Engineer: The target is a gammaproteobacterial HNH endonuclease family protein: MEHIFPQTPDDPYWCERFGHLNEQERRYLTHSLGNLLPLSRSKNSALQNDSFPQKVNNGTGVGYYNGSVSENEVAQNTDWTPNKILERGLELLRFMEHRWNIPLGDSEFKIRLLHADKFELKSN

The starting binder is a nanobody, numbered sequentially rather than by an antibody scheme: EVQLVESGGGLVQPGGSLRLSCAASGFFFELYKMAWFRQAPGKEREFVAESAYDETPKYGASVVGRFTMSRDDSKNTVYLQMNSLRAEDTAVYYCAARRVVSSSTDYSYWGQGTLVTVSS

Predicted starting complex, target first:
């Protein structure tokens, strides 16, 4: 399982976008549904903790741009931010609710399930 | 930085229709419950409608069946379709927002309002 915003976000790209959050908030986002992406072990090892543009296409033919449907959908984003993680999480929950007829409750329940109530986010 | 901007108010005859819009900026729209309130001269502010992400709107008793609220999360905008307008619907209409998950039911953000006048 790939963490798009990585568990060890050393690249300045990640600090610029997530550095205003505290450590607990970053951990919530790292493990959030909207930040998880199935990858092969070899591709996951190749992408590691790289910036999002490098994870999309590292310049050697490896990246989300030439992978699964889920990888290609993520690759359509030009940037990866806290808002994007929560937005994808809400979309995935809505998809699961309708596709599998699973009652996931009202908007408050979904927001709490993603820990999105713990964040002070601005508009995209 | 938070802004709520209402538009679409005007003069309309009884029985007519009008559509209000409220464009929101400065917050993550899906985490907020949006609402319409109105205030006629000399009266207290009255609840009209509210809607949260992916939920059916709720309405005040005086407007249920005549007004329809809708929400476009991709445009950070809410609408109020007002049908079968009556003279008593004359008021300044306000857009308001509050977090869905909150310890308070008070609305934190308010627009400037848009005037709706229903007159022959």
């Amino acid at each position: 399982m790939e963490h798009i915003f990585p568990q060890t976000p050393d690249d300045p790209y990640w600090c610029e976008r997530f550095g205003h959050l505290n450590e607990q908030e970053r951990r919530y986002l790292t493990h959030s549904l909207g930040n998880l992406l199935p990858l092969s072990r070899s591709k996951n090892s190749a992408l590691q903790n790289d910036s999002f543009p490098q994870k999309v296409n590292n310049g050697t033919g490896v990246g989300y741009y030439n992978g699964s449907v889920s990888e290609n959908e993520v690759a359509q984003n030009t940037d990866w931010t806290p808002n994007k993680i929560l937005e994808r999480g809400l979309e995935l929950l809505r998809f699961m609710e309708h596709r599998w007829n699973i009652p996931l409750g009202d908007s408050e329940f979904k927001i709490r399930l993603l820990h999105a109530d713990k964040f002070e986010l601005k508009s995209n | 930085e938070v802004q709520l901007v209402e538009s679409g108010g005007g003069l309309v005859q009884p029985g007519g229709s009008l559509r209000l819009s409220c464009a929101a900026s400065g917050f993550f729209f899906e985490l907020y419950k949006m609402a319409w309130f109105r205030q006629a001269p000399g009266k207290e502010r009255e609840f009209v409608a509210e809607s949260a992400y992916d939920e059916t709107p709720k309405y005040g008793a005086s407007v249920v069946g005549r007004f329809t609220m809708s929400r476009d999360d991709s445009k950070n905008t809410v609408y109020l379709q007002m049908n079968s307008l009556r003279a008593e619907d004359t008021a300044v209409y306000y857009c308001a927002a509050r977090r869905v998950v909150s310890s308070s039911t008070d609305y934190s953000y308010w627009g400037q309002g848009t005037l709706v006048t229903v007159s022959s």

What is the site like?

Analyst: It spans target helices and loops, with hydrophobic Leu86, Leu90 and Ile111 among polar Asn83 and Ser107 and charged Glu87, Arg94 and Glu108, alongside the C-terminal tail. All structures and binding effects here are computed, not measured.

Engineer: What comes of glutamine in place of Glu55 in CDR2, with leucine in place of Arg99 in CDR3?

Analyst: The starting binder has no reliable placement, so its contacts are unknown. This mutant is inferior by the score. Its placement is also uncertain, and the start remains the working design.

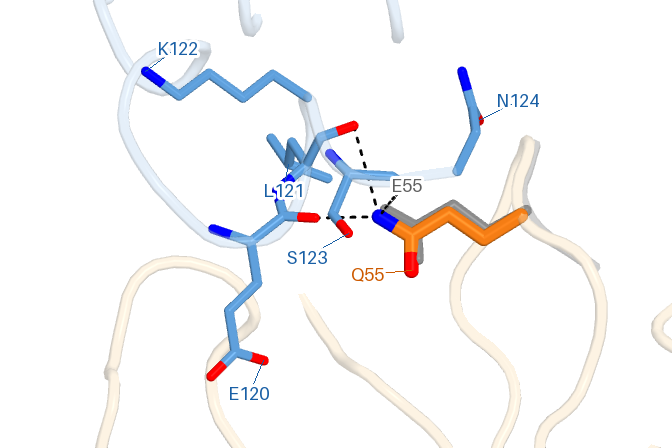
Glutamine (orange) in place of Glu55 (gray) near target Glu120 to Asn124 (blue), with the old binder overlaid on the new pose. Here and below, any dashes link polar atoms that lie close in one sampled model; some don't hold up in repeat predictions, and the text doesn't count them.

Engineer: And alanine in place of Phe28 in CDR1, with methionine in place of Arg99?

Analyst: Neither old residue has known partners. Predicted binding is reduced, with no trustworthy structure to say why, and the pair is dropped.

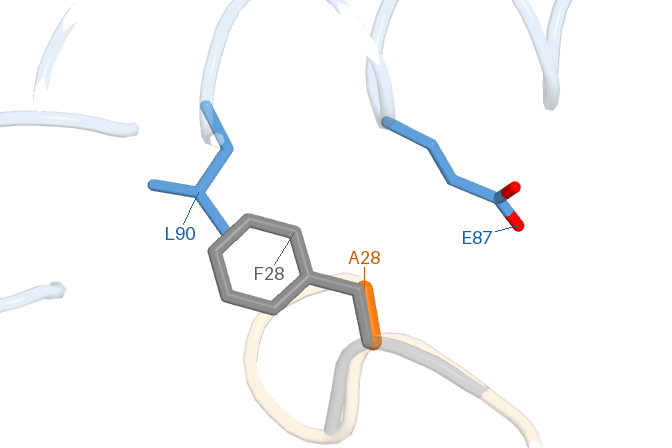
Alanine in place of Phe28 near target Glu87 and Leu90, with the old binder overlaid on the new pose.

Engineer: What about aspartate in place of both Glu30 in CDR1 and Val101 in CDR3?

Analyst: Their original contacts are likewise undefined. The pair is computed to be unfavorable and is not kept. No dependable pose emerges.

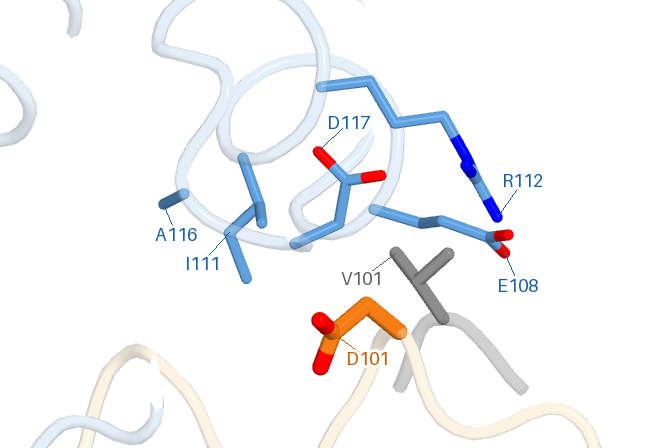
Aspartate in place of Val101 near target Glu108, Ile111, Arg112 and Asp117.

Engineer: Threonine in place of Gly26 in CDR1?

Analyst: The glycine has no assignable partner. Predicted binding is essentially unchanged, the placement stays unresolved, and glycine is retained.

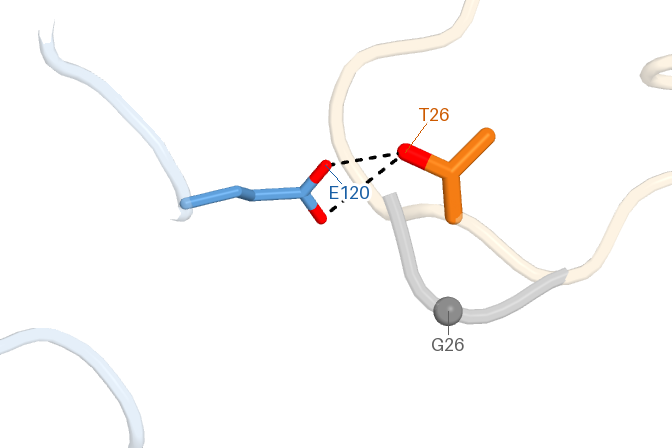
Threonine in place of Gly26 near target Glu120, with the old binder overlaid on the new pose.

Engineer: Tyrosine in place of Ala52 in CDR2?

Analyst: What the alanine touches is unknown. Tyrosine is predicted to weaken binding, so alanine stays. The model is too uncertain to supply a reason.

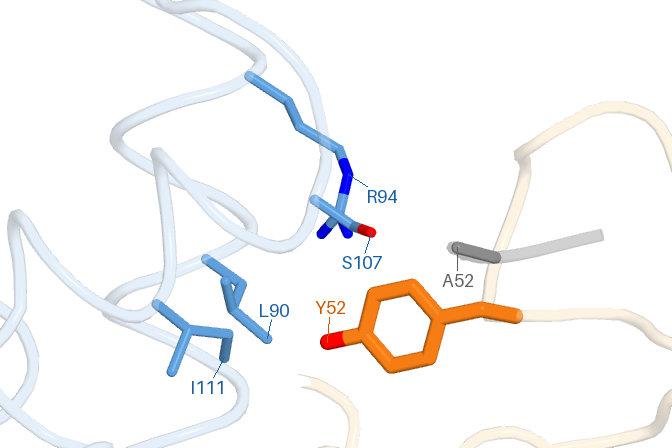
Tyrosine in place of Ala52 near target Leu90, Arg94, Ser107 and Ile111.

Engineer: How about tyrosine in place of Phe28, with aspartate in place of Glu55?

Analyst: Again there are no established contacts beforehand. The mutant is superior by the score and becomes the working design, now with a credible pose. Binder Tyr28 rests against target Pro82, Asn83, Leu86, Lys122 and Ser123, and hydrogen-bonds to the Lys122 backbone. Binder Asp55 hydrogen-bonds to both the side chain and backbone of target Ser107. The added hydroxyl and shorter acid may anchor two separate loops, though their contributions cannot be separated.

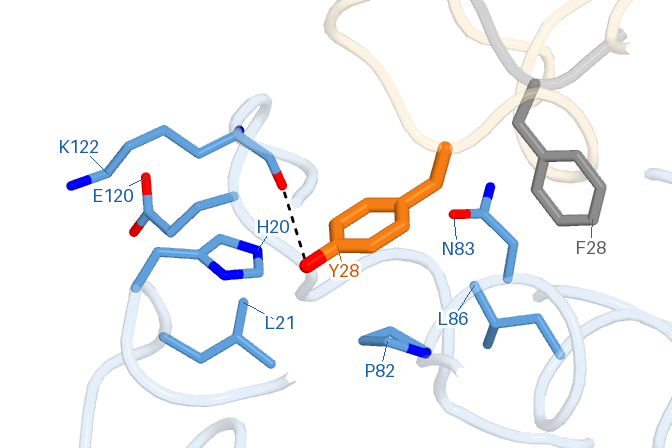
Tyrosine in place of Phe28 near target Pro82, Asn83, Leu86 and Lys122.

Engineer: Valine in place of Arg99 and histidine in place of Val100, both in CDR3?

Analyst: Arg99 grazes target Ala116, Asp117 and Phe119, while Val100 sits against target Ser107, Glu108 and Ile111. Predicted binding is sharply reduced, and both substitutions are discarded. The pose becomes unreliable. Histidine may be too bulky there, or arginine's charge may matter near the target's acids.

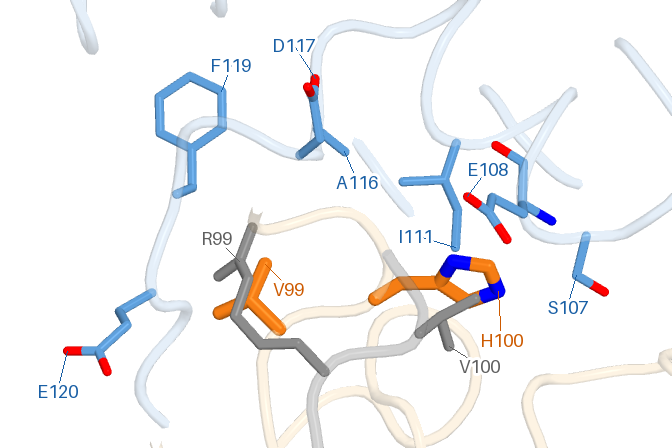
Valine in place of Arg99 and histidine in place of Val100 near target Ser107, Glu108, Ile111 and Asp117.

Engineer: Phenylalanine in place of Tyr32 in CDR1, with glycine in place of Asp54 in CDR2?

Analyst: Tyr32 has no consistent partner, while Asp54 forms a salt bridge with target Arg94. The pair is predicted to strengthen binding and is carried forward. Phe32 also lacks a steady contact, and Gly54 only brushes Arg94. Binder Tyr53 now meets target Glu91, while binder Tyr28 loses its bond to target Lys122. Glycine may let CDR2 settle differently, but the contacts do not clearly explain the gain.

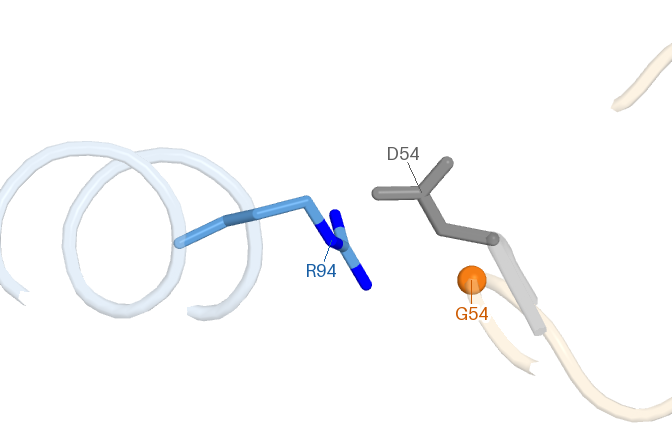
Glycine in place of Asp54 near target Arg94.

Engineer: What does threonine in place of Gly26 do in this working design?

Analyst: Here the glycine lightly touches target Lys122, Ser123 and Asn124. The substitution is computed to be strongly unfavorable and is rejected. The binder loses its defined placement. A change that is neutral without a settled pose may be costly once CDR1 lies against the target's tail, where glycine's small size or backbone freedom could matter.

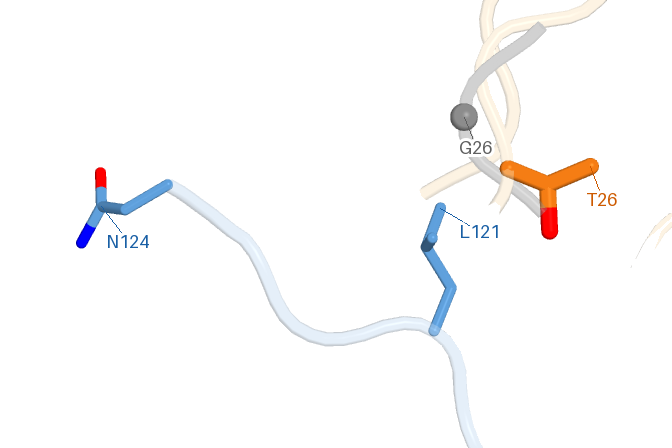
Threonine in place of Gly26 near target Leu121 and Asn124.

Engineer: Leucine in place of Gly26, with tryptophan in place of Val100?

Analyst: Gly26 skims that same tail, and Val100 lies against target Ser107, Glu108 and Ile111. This mutant is far inferior by the score, so the working design stands. No convincing pose remains. Crowding is plausible at either position, since both residues grow considerably.

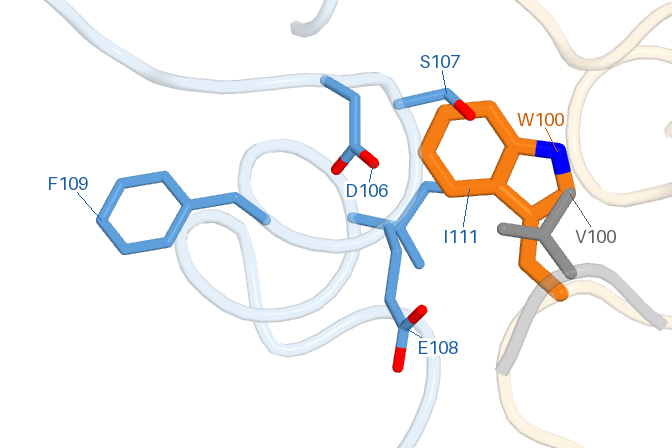
Tryptophan in place of Val100, overlaid on the earlier pose near target Ser107, Glu108 and Ile111.

Engineer: Valine in place of Glu30?

Analyst: Glu30 hydrogen-bonds to target Asn83 and lies against target Glu87, another negative charge. Valine is predicted to boost binding and is adopted. It nestles against target Leu86, Glu87 and Leu90, probably exchanging charge repulsion for hydrophobic contact. The backbone of binder Phe29 now bonds to Asn83, binder Tyr28 regains its bond to target Lys122, and binder Arg99 bonds to the target Glu120 backbone. Binder Leu31 loses contact with target Ala116.

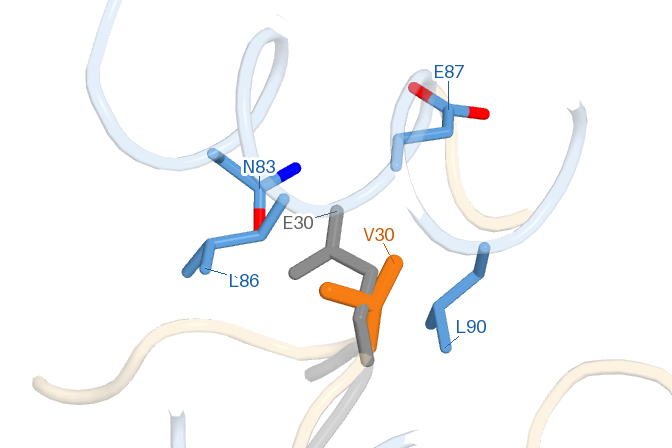
Valine in place of Glu30 near target Asn83, Leu86, Glu87 and Leu90.

Engineer: Valine in place of Gly54, with proline in place of Asp55?

Analyst: Gly54 just reaches target Arg94. Asp55 hydrogen-bonds to target Ser107, though it sits near the like-charged target Asp106. The pair is predicted to diminish binding greatly and is left behind. Val54 leans on Arg94 and bonds through its backbone to Ser107, but Pro55 makes no lasting contact. Binder Asp73 approaches target Glu87, and binder Arg99 loses its bond to target Glu120. Losing the aspartate's hydrogen bonds is a likely cost, although either substitution could also distort the loop.

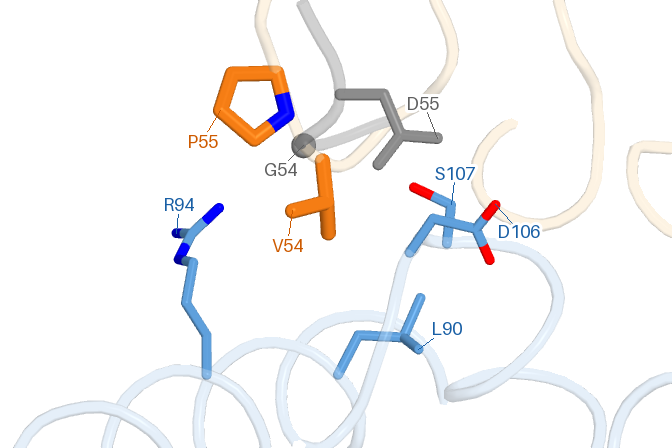
Valine in place of Gly54 and proline in place of Asp55 near target Leu90, Arg94, Asp106 and Ser107.

Engineer: Threonine in place of Val100?

Analyst: The valine still contacts target Ser107, Glu108 and Ile111. Predicted binding is improved, and threonine joins the working design. It keeps those neighbors, while binder Arg99 gains a hydrogen bond to the target Ala116 backbone and binder Tyr53 leaves target Glu91. Unlike histidine or tryptophan, threonine preserves valine's size and branching. Its hydroxyl may suit this partly polar patch, though it shows no hydrogen bond to the target.

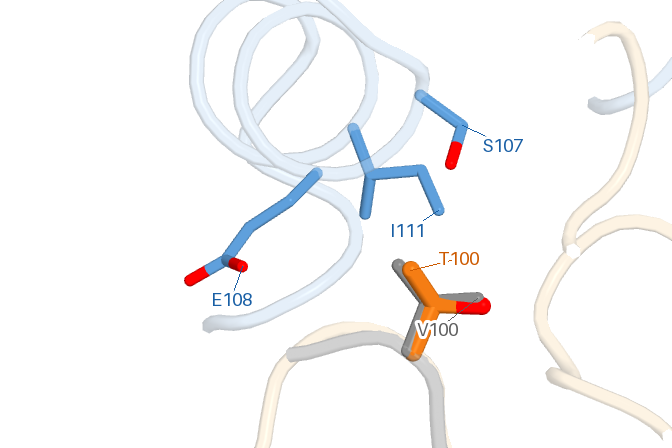
Threonine in place of Val100 near target Ser107, Glu108 and Ile111.

Engineer: Threonine in place of Phe27 in CDR1, with leucine in place of Asp55?

Analyst: Phe27 has only glancing contact with target Ser123, and Asp55 bonds to target Ser107. Predicted binding is greatly reduced, and neither substitution is kept. The placement turns uncertain. Leucine's side chain cannot form hydrogen bonds, which fits the proline result, but losing the phenylalanine could also unsettle CDR1.

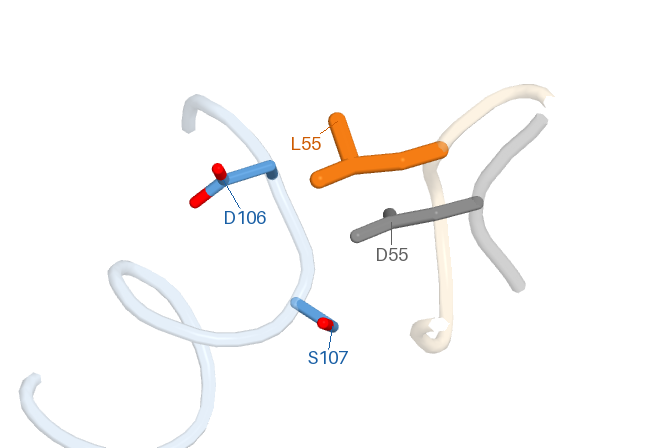
Leucine in place of Asp55, overlaid on the earlier pose near target Asp106 and Ser107.

Engineer: Tyrosine in place of both Leu31 and Phe32 in CDR1?

Analyst: Leu31 touches target Leu86 and Ile111, and Phe32 has no regular partner. The mutant is computed to be favorable and becomes the working design. Tyr31 fits against target Pro82, Leu86 and Leu121, hydrogen-bonding to the Pro82 backbone and the target's own Tyr28. The restored Tyr32 scarcely reaches target Glu120.

Elsewhere, the binder Val30 backbone bonds to target Asn83. Binder Arg99 trades its bond to the target Ala116 backbone for one to that of Asp117, and lies along Glu120. Binder Tyr28 gives up its contact with target Leu86 and its bond to Lys122. The contacts suggest Tyr31 contributes more than Tyr32, but neither is tested alone.

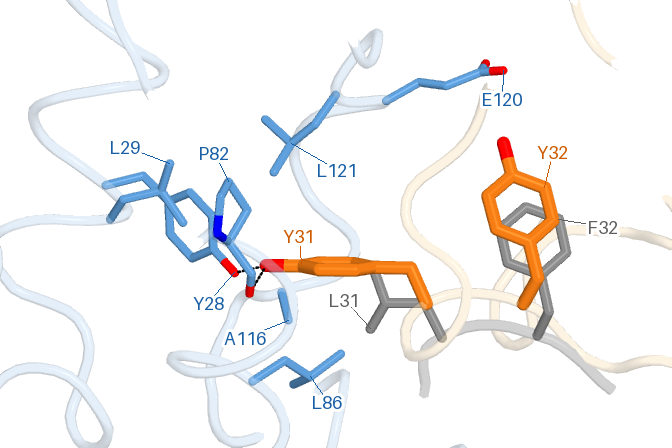
Tyrosine in place of Leu31 and Phe32 near target Tyr28, Pro82, Leu86, Glu120 and Leu121.

Engineer: Which design is best overall?

Analyst: That one, far superior to the start by the score and with a confidently predicted interface. It carries Tyr28, Val30, Tyr31, Gly54, Asp55 and Thr100 as its substitutions: EVQLVESGGGLVQPGGSLRLSCAASGFYFVYYKMAWFRQAPGKEREFVAESAYGDTPKYGASVVGRFTMSRDDSKNTVYLQMNSLRAEDTAVYYCAARRTVSSSTDYSYWGQGTLVTVSS

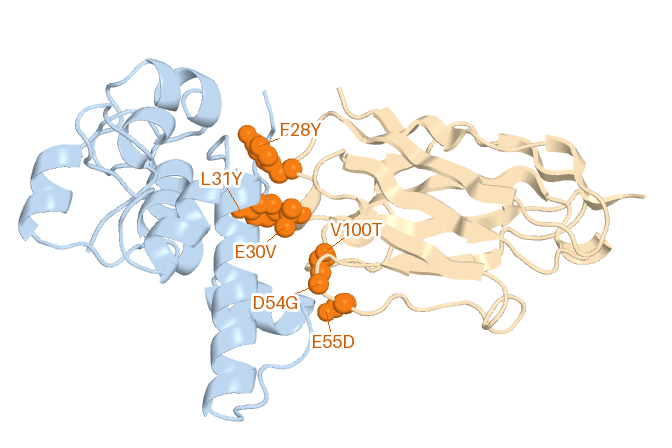
The final complex, with the target pale blue, the binder pale orange and side chains that differ from the start as orange spheres.

Engineer: What does this target want from a binder?

Analyst: The predictions favor a CDR1 that combines packing with hydrogen bonds. Tyrosines at 28 and 31 cover target Pro82 and Leu121, bonding to target His20 and Tyr28 respectively. A small hydrophobic residue at 30 suits target Leu86 and Glu87, while the binder backbone at 29 and 30 holds target Asn83.

In CDR2, they favor Tyr53 against target Glu87 and Leu90, and a short hydrogen-bond acceptor at 55 for target Ser107. The salt bridge from position 54 appears dispensable. In CDR3, Arg99 bonds to the target backbone at Asp117 and Phe119, while compact Thr100 and Val101 cover target Glu108 and Ile111.

The predictions argue against an acid at 30 and against replacing Gly26. Less certainly, since the evidence comes from paired substitutions, they also disfavor large rings at 100, proline or leucine at 55, and removing Arg99.